A minibinder for 12-oxophytodienoate reductase

An isoleucine on an early strand of the target, 12-oxophytodienoate reductase from the Terrabacteria group, draws side chains from several strands of a 94-residue minibinder. Every structure here is computed, and every change in binding is a prediction rather than a measurement.

The target sequence, possibly one domain of the enzyme: MHAEGGCIVVQLMHTGRISHPDNTPHQRTPVAPSAIQPKGVMFTTGGPQEMPVPRALTADEITGVVDEFRYVAAAAVAAGFDGVEIHGANGYLLHQFLSANANNRTDQYGGSVTNRIRFTAEVTSAVASEIGADRTGLRISPGNRSN

The starting binder: MKVVFEFNDDGLLVITVRDGGRERIFTLPFEKDDVKFPKQTFPDDDTRPKSIRRYLDDDGDPVLELDFPDNDVAVRPLGEFQVEKFLSPVLLFR

Here is the predicted structure of the unmutated complex.
Amino acid sequence: MHAEGGCIVVQLMHTGRISHPDNTPHQRTPVAPSAIQPKGVMFTTGGPQEMPVPRALTADEITGVVDEFRYVAAAAVAAGFDGVEIHGANGYLLHQFLSANANNRTDQYGGSVTNRIRFTAEVTSAVASEIGADRTGLRISPGNRSN
Amino acid sequence: MKVVFEFNDDGLLVITVRDGGRERIFTLPFEKDDVKFPKQTFPDDDTRPKSIRRYLDDDGDPVLELDFPDNDVAVRPLGEFQVEKFLSPVLLFR
């Protein structure tokens, strides 16, 4: 039995376009719903640098990212975390799909509100199916974004 | 509260959370070559860690230590991973 008030939950977060290759282990170009450059700079080992134009995810790659959220959620619970919180705010990947300013896709993930919500719904559903809805949280807020 | 990110002898990510005399240790299946602790800005608000220390351990592996002022405050440092490795320090729920 957990100690009362001692639940530990880990946040799952994908930065999407709010990234720079120098801050990643494999120096990959950031990915996003659309190839729309974020405004601003990011600290790197070489100091502040502009974030690059990201690569737009294909629909097949979106399925892969959903699977990765599922995998990481399962790994967190297996490691002993009491649950996860999916980061859907602060201009990160999920929020990028929600925002018309970051998402100009013409497939089932862009345009209408229903389409723009789809990725968040798929990630949340996949994680909840994997570890249980009672261990799954979603953060959606109009909080400040870091560029 | 103190949160430490480091790697064990098998090269796997270990997160240690020390809170009010309790310690919980989480070993995750993320290898050190797939994890990076980049210099990130934390929000300028009450959730920012009191101190942030980055160093190399005796094996040359990176360590990230975060100290927080309150045990009940949710902690959300910026993630440092792309797609396969997006971890933040924990959110504590009651």
């Amino acid at each position: 039995m957990h100690a009362e008030g001692g639940c530990i939950v880990v946040q799952l977060m994908h930065t999407g376009r709010i990234s720079h290759p120098d801050n990643t282990p494999h120096q990959r170009t950031p990915v996003a719903p659309s190839a729309i450059q974020p405004k601003g700079v990011m600290f790197t080992t070489g100091g502040p640098q502009e974030m690059p134009v990201p690569r737009a995810l294909t629909a097949d790659e979106i399925t892969g990212v959903v699977d990765e959220f599922r995998y990481v959620a399962a790994a967190a619970v297996a490691a002993g975390f009491d649950g996860v919180e999916i980061h859907g705010a602060n201009g990160y990947l999920l929020h990028q799909f929600l925002s018309a300013n970051a998402n100009n896709r013409t497939d089932q993930y862009g345009g209408s509100v229903t389409n723009r919500i789809r990725f968040t719904a798929e990630v949340t559903s996949a994680v909840a199916s994997e570890i249980g809805a009672d261990r799954t949280g979603l953060r959606i807020s109009p909080g400040n974004r870091s560029n | 509260m103190k949160v430490v990110f480091e790697f064990n002898d098998d090269g796997l990510l270990v997160i240690t959370v020390r809170d009010g005399g309790r310690e919980r240790i989480f070993t995750l299946p993320f290898e050190k070559d797939d994890v990076k602790f980049p210099k990130q800005t934390f929000p300028d608000d009450d959730t920012r860690p009191k101190s942030i220390r980055r160093y190399l351990d005796d094996d040359g592996d990176p360590v990230l230590e975060l100290d927080f002022p309150d045990n009940d405050v949710a902690v959300r440092p910026l993630g440092e991973f792309q797609v396969e490795k997006f971890l933040s320090p924990v959110l504590l729920f009651r």

That isoleucine is the target's Ile8, met by binder Val17, Arg24, Phe26 and Leu92. Binder residues 28 to 30 lie along a target helix, and Asp34 and Lys36 reach the target's residues 22 to 26. Each round mutates the best design so far and is compared with it.

Round 1 tests Arg76Asp on the target: probable wash. Binder Arg76 sits on a strand near the like charge of target Arg139. Aspartate removes that pairing but finds no lasting partner, and the binder settles differently. The starting design stays.

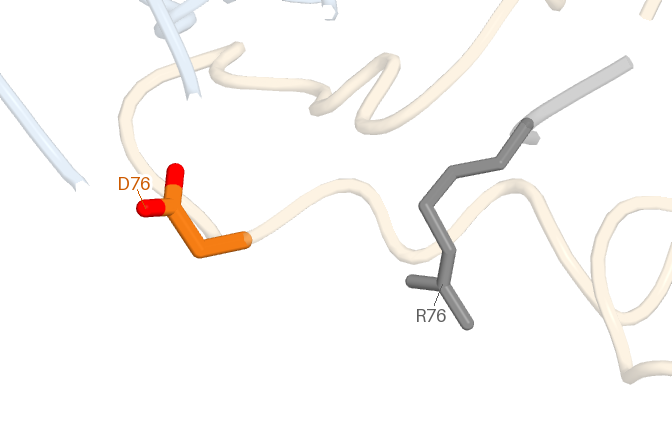
Arg76Asp, with no target residue near enough to draw; close-ups show old side chains in gray, new ones in orange and target residues in blue. Dashes in these pictures mark polar contacts in a single prediction; the text goes by what most predictions agree on, which may be fewer bonds.

In round 2, Phe26Ile is predicted to be detrimental to binding. The binder's strand residue Phe26 spans target Ile8, Ala79, Gly80 and Phe81. Isoleucine keeps only Ala79 and Phe81, and the binder moves. This patch seems to need the ring's breadth as well as its hydrophobicity.

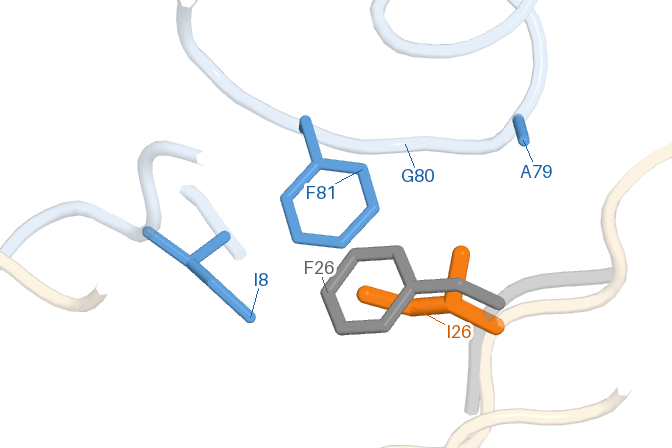
Phe26Ile beside target Ile8, Ala79, Gly80 and Phe81.

Round 3's Phe81Asp+Val83Leu variant is expected to bind about the same. Neither binder strand position has a lasting contact beforehand. Leu83 now reaches target His14, Glu68, Phe69 and Val72, while Asp81 grazes target Arg28. The binder repositions and its Glu84 loses a salt bridge to that arginine, so gains and losses may cancel. Neither mutation is kept.

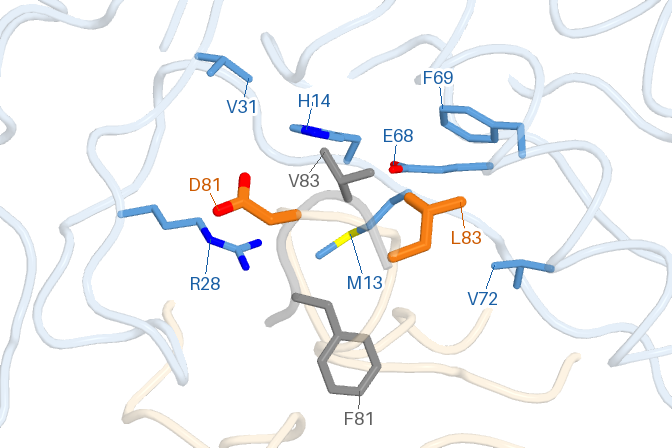
Phe81Asp+Val83Leu with target His14, Arg28, Glu68, Phe69 and Val72.

Round 4 tests Val75Glu on the target: probable improvement. Valine on this binder strand has no regular partner, whereas glutamate forms a salt bridge with target Arg145. Elsewhere, binder Glu84 gains a hydrogen bond to target His26, and binder Pro38 leaves target Asn23, so the bridge need not be the cause. Val75Glu is carried forward.

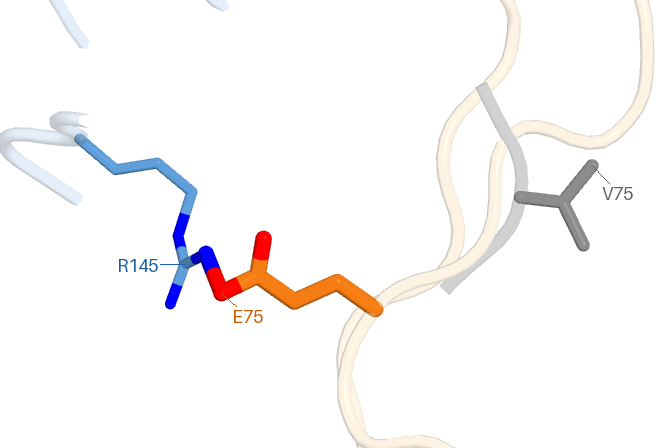
Val75Glu beside target Arg145.

In round 5, Pro29Leu+Leu87Tyr is predicted to be strongly detrimental. The binder's loop residue Pro29 rests against target Ala75. Its Leu87 touches target Met13 and hydrogen-bonds to it backbone to backbone, as paired strands do. Both replacements lose these contacts as the binder shifts, and either could be responsible.

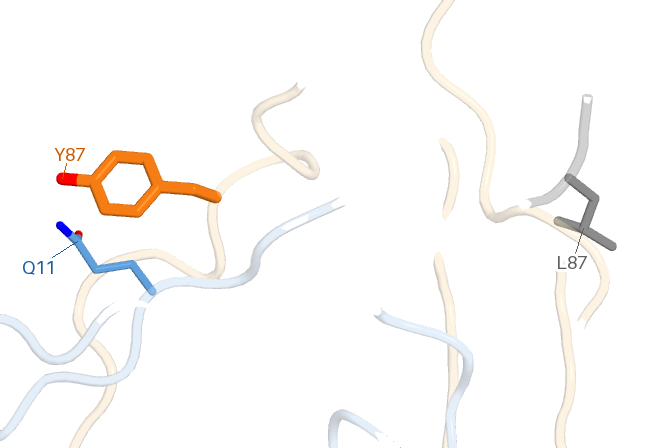
Leu87Tyr near target Gln11.

Round 6's Asp33Val+Lys85Leu variant is expected to bind far worse. Binder Asp33 brushes target Pro25 and His26, while binder Lys85 lies against target His14 and Val31 and bonds to the Thr15 backbone. With both charged loop residues made hydrophobic, the binder cannot be placed reliably, so there are no new contacts to explain the drop.

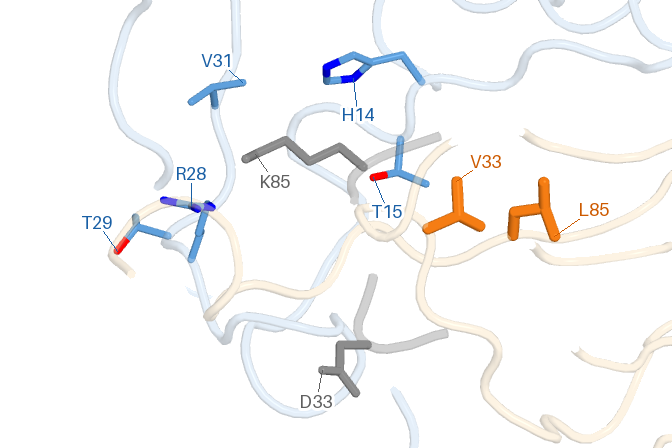
Asp33Val+Lys85Leu laid onto the earlier pose, near target His14, Thr15, Arg28 and Val31.

Round 7 tests Glu84Thr on the target: probable impairment. From a binder loop, Glu84 hydrogen-bonds to target His26 and forms a salt bridge with target Arg28. Threonine, shorter and uncharged, does neither. The binder moves, and its Phe86 and Leu87 lose side-chain contacts with target His14 and Met13, suggesting that the glutamate helps position the neighboring strand.

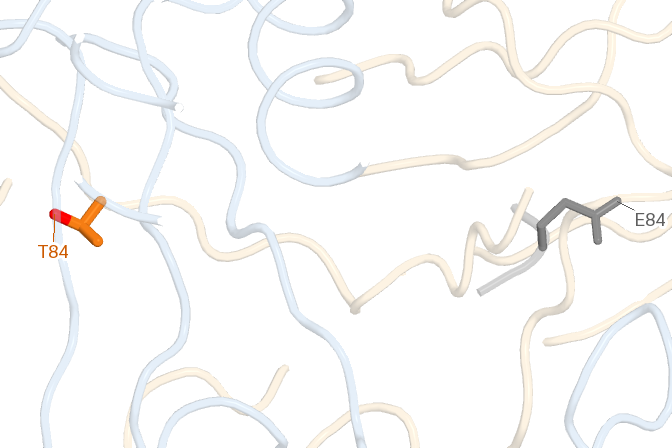
Glu84Thr, with no target residue near enough to draw.

In round 8, Arg24Tyr+Lys36Leu is predicted to be strongly detrimental. The binder's strand residue Arg24 lies against target Ile8, hydrogen-bonds to the Gly80 backbone and pairs with the charge of Asp82. Its loop residue Lys36 rests on target Thr24 and Pro25. Tyrosine cannot supply a salt bridge, but the variant's placement is too uncertain to blame either mutation.

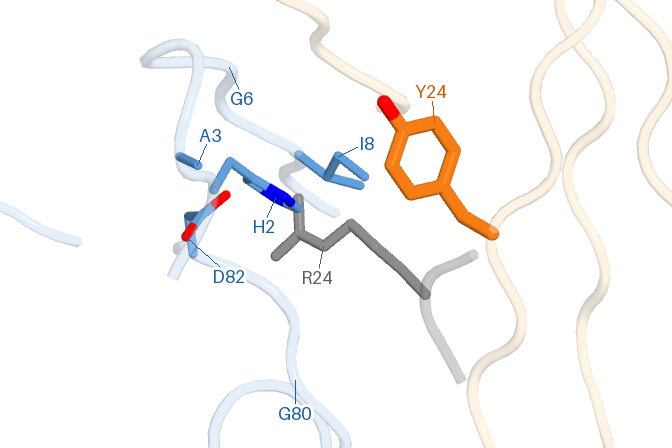
Arg24Tyr near target Ile8, Gly80 and Asp82.

Round 9's Phe26Ile+Lys36Tyr variant is expected to bind far worse. Binder Ile26 again gives up target Ile8 and Gly80. Tyr36 keeps the lysine's contacts with target Thr24 and Pro25 and adds Asn23, but nearby binder Asp34 loses its hydrogen bond to target His26. The added contact does not rescue the pair.

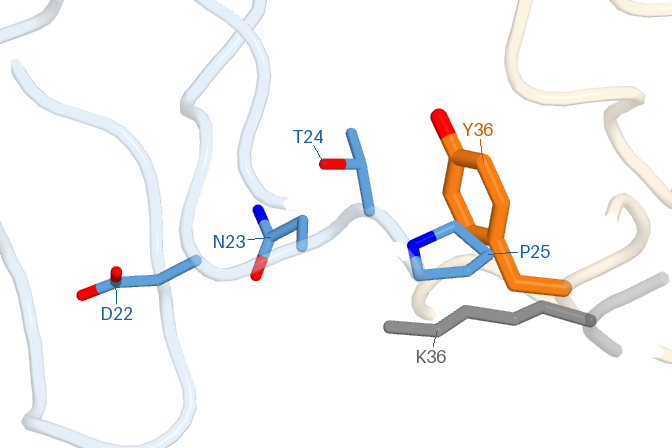
Lys36Tyr beside target Asp22, Asn23, Thr24 and Pro25.

Round 10 tests Glu84Thr+Pro89Glu on the target: probable impairment. Binder Thr84 again abandons target His26 and Arg28, now bonding to the target's Gln11 backbone in a shifted arrangement. Binder Pro89 has that backbone partner beforehand, and also touches the Gln11 and Met13 side chains; Glu89 retains none of this. Glu84Thr is unfavorable alone, so the proline's share is unclear.

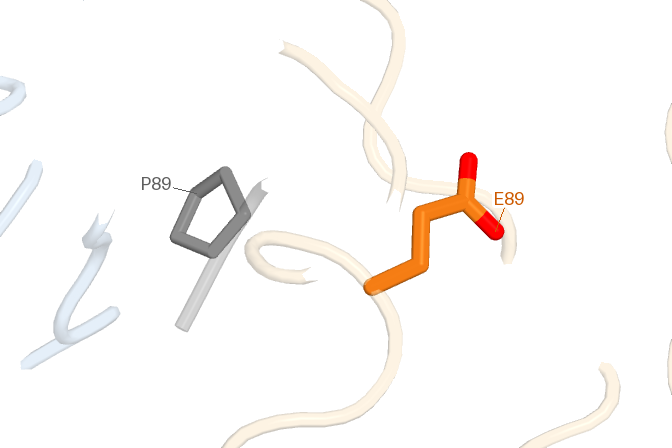
Pro89Glu, with no target residue near enough to draw.

In round 11, Phe26Ile+Phe93Leu is predicted to be strongly detrimental. Binder Ile26 shows the same reduced reach. Phe93, near the end of the binder's last strand, bonds to the target's Cys7 backbone and leans on Val9, whereas leucine only skims target Gly6, Cys7 and Ile8. The smaller side chain may let that end loosen.

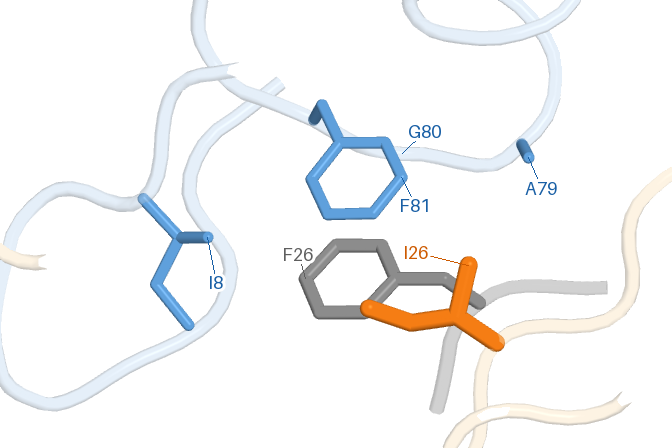
Phe26Ile with target Ile8, Ala79, Gly80 and Phe81.

Round 12's Leu87Tyr+Phe93Glu variant is expected to bind far worse. Binder Tyr87 trades target Met13 for Val72, and Glu93 merely grazes target Cys7. Both backbone pairings disappear, and the displaced binder loses the hydrogen bond from its Arg24 to target Gly80. Together the mutations appear to disrupt the strand pairing.

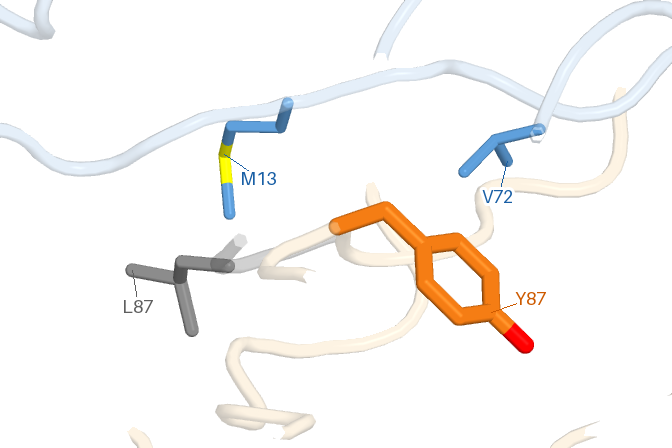
Leu87Tyr with target Met13 and Val72.

Round 13 tests Phe26Asn on the target: probable large impairment. Of the ring's partners, binder Asn26 keeps only target Phe81. A small polar amide is poorly suited to this nonpolar patch, which fits the idea that broad hydrophobic coverage matters here.

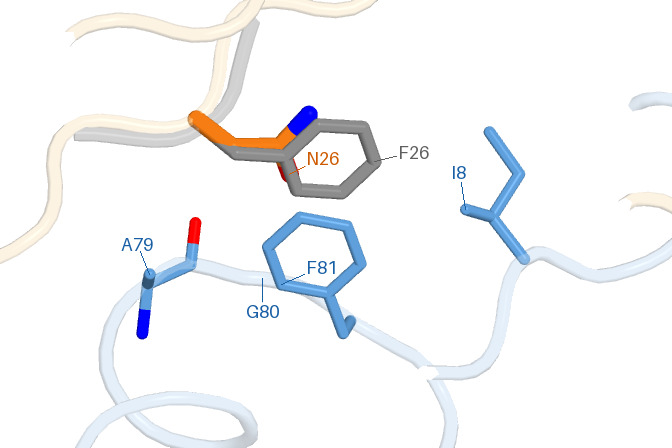
Phe26Asn beside target Ile8, Ala79, Gly80 and Phe81.

In round 14, Phe30Leu is predicted to be detrimental. Phe30 extends from a binder loop to Val72 on the target helix, and leucine apparently falls short. Binder Glu84 also loses its hydrogen bond to target His26.

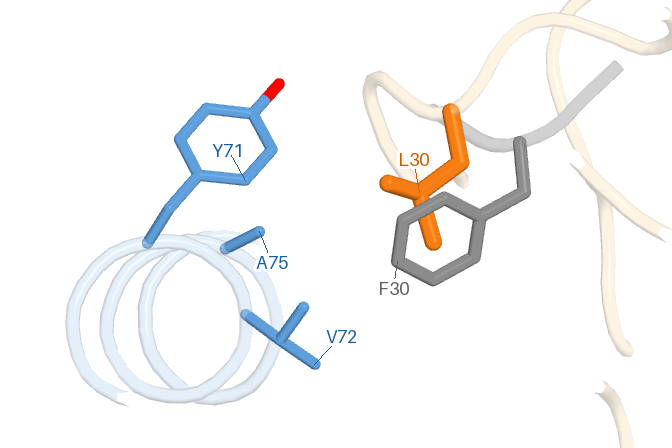
Phe30Leu near target Tyr71, Val72 and Ala75.

Round 15's Ile25Leu+Leu91Ser variant is expected to bind far worse. Binder strand position 25 only brushes target Ala79 either way. Binder Leu91 touches target Val9 and pairs with its backbone, and serine loses both interactions. The binder moves, separating its Glu84 from target His26 and Arg28. Leu91Ser is the likelier cause, though it is not tested alone.

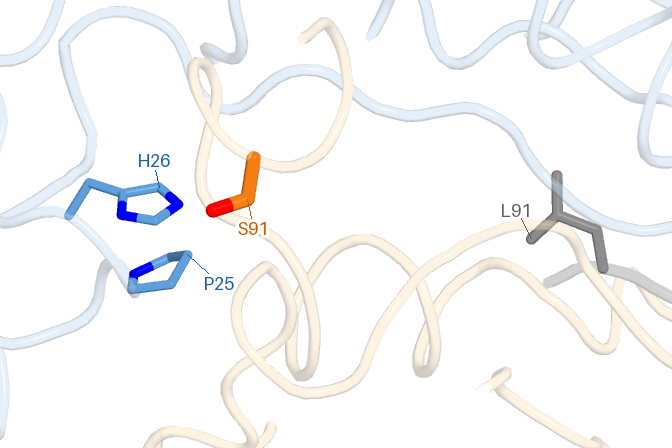
Leu91Ser near target Pro25 and His26.

Round 16 tests Lys85Gly+Ser88Leu on the target: probable improvement. Glycine gives up the binder lysine's contacts with target His14 and Val31, but removes a positive charge near target Arg28. It keeps the backbone bond to target Thr15 and gains a further hydrogen bond to that residue.

On the adjoining binder strand, Ser88 hydrogen-bonds to the target's Gln11 backbone. Leucine instead nestles against target Val10, Leu12 and Val72, and binder Phe86 also gains Val72. Better hydrophobic packing and a more pliable loop are both plausible reasons, and the pair is carried forward without separating them.

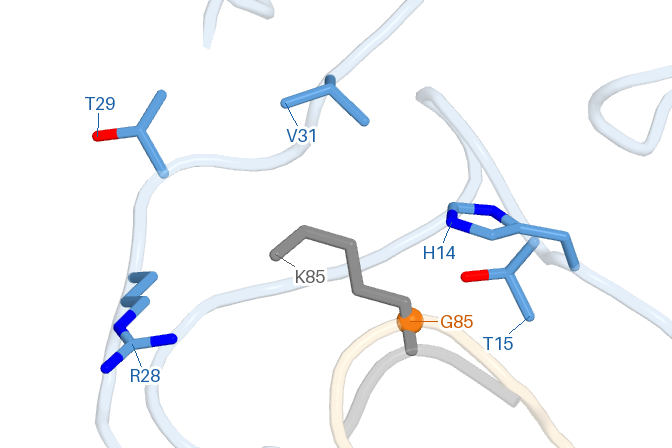
Lys85Gly with target His14, Thr15, Arg28 and Val31.

In round 17, Glu75Tyr is predicted to be neutral for binding. In the best design so far, binder Glu75 pairs with target Arg139 rather than Arg145. Tyrosine loses that salt bridge and finds no replacement, so the bridge appears dispensable here. Glu75 stays.

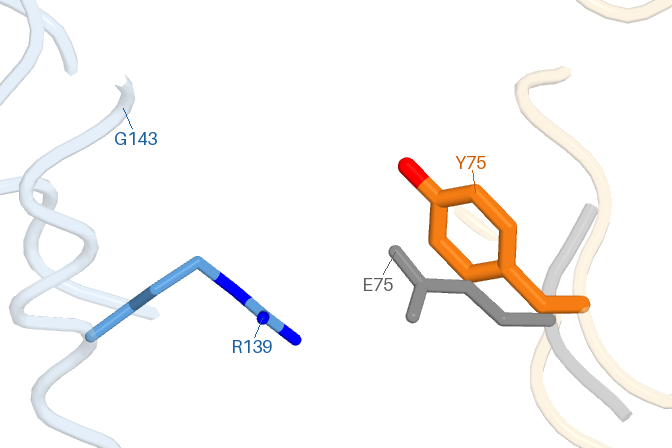
Glu75Tyr near target Arg139 and Gly143.

Round 18's Glu75Trp variant is expected to bind about the same. Binder Trp75 likewise drops the bridge to target Arg139 without a new partner, and a few contacts change elsewhere. With both aromatics tolerated, charge pairing alone does not explain the predicted gain from Val75Glu. The mutation is not kept.

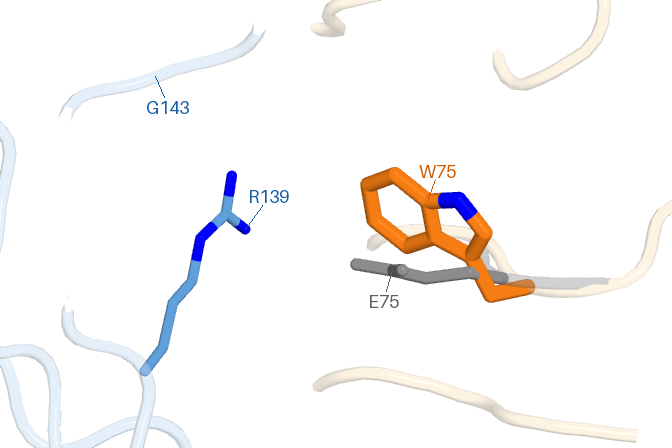
Glu75Trp near target Arg139 and Gly143.

The overall best design carries Val75Glu+Lys85Gly+Ser88Leu. It is predicted to bind far better than the starting binder, and its interface is modelled with confidence.

The final binder: MKVVFEFNDDGLLVITVRDGGRERIFTLPFEKDDVKFPKQTFPDDDTRPKSIRRYLDDDGDPVLELDFPDNDVAERPLGEFQVEGFLLPVLLFR

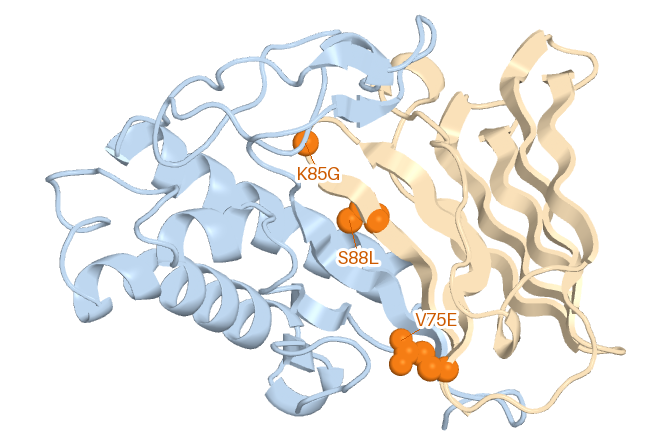
The final complex, with the target pale blue, the binder pale orange and the side chains that differ from the start as orange spheres.

The predictions favor a binder whose residues 85 to 93 pair backbone to backbone with the target's stretch from Cys7 to Thr15. They favor keeping the nonpolar Leu87, Pro89, Leu91 and Phe93 on that binder strand, with Gly85 before it and Leu88 against target Val10, Leu12 and Val72, although all this evidence comes from paired mutations.

Single mutations give the clearest preferences: a broad aromatic at binder position 26 for target Ile8, Ala79 and Phe81, another at 30 for target Val72, and glutamate at 84 for target Arg28. Binder Arg24, facing target Asp82, and Lys36, beside target Pro25, also look worth keeping. Position 75 prefers glutamate to the original valine, yet accepts aromatics in the final design. The changes to avoid are shrinking the phenylalanines at 26 and 30, swapping the glutamate at 84 for a short neutral residue, and substitutions that unseat the paired strand.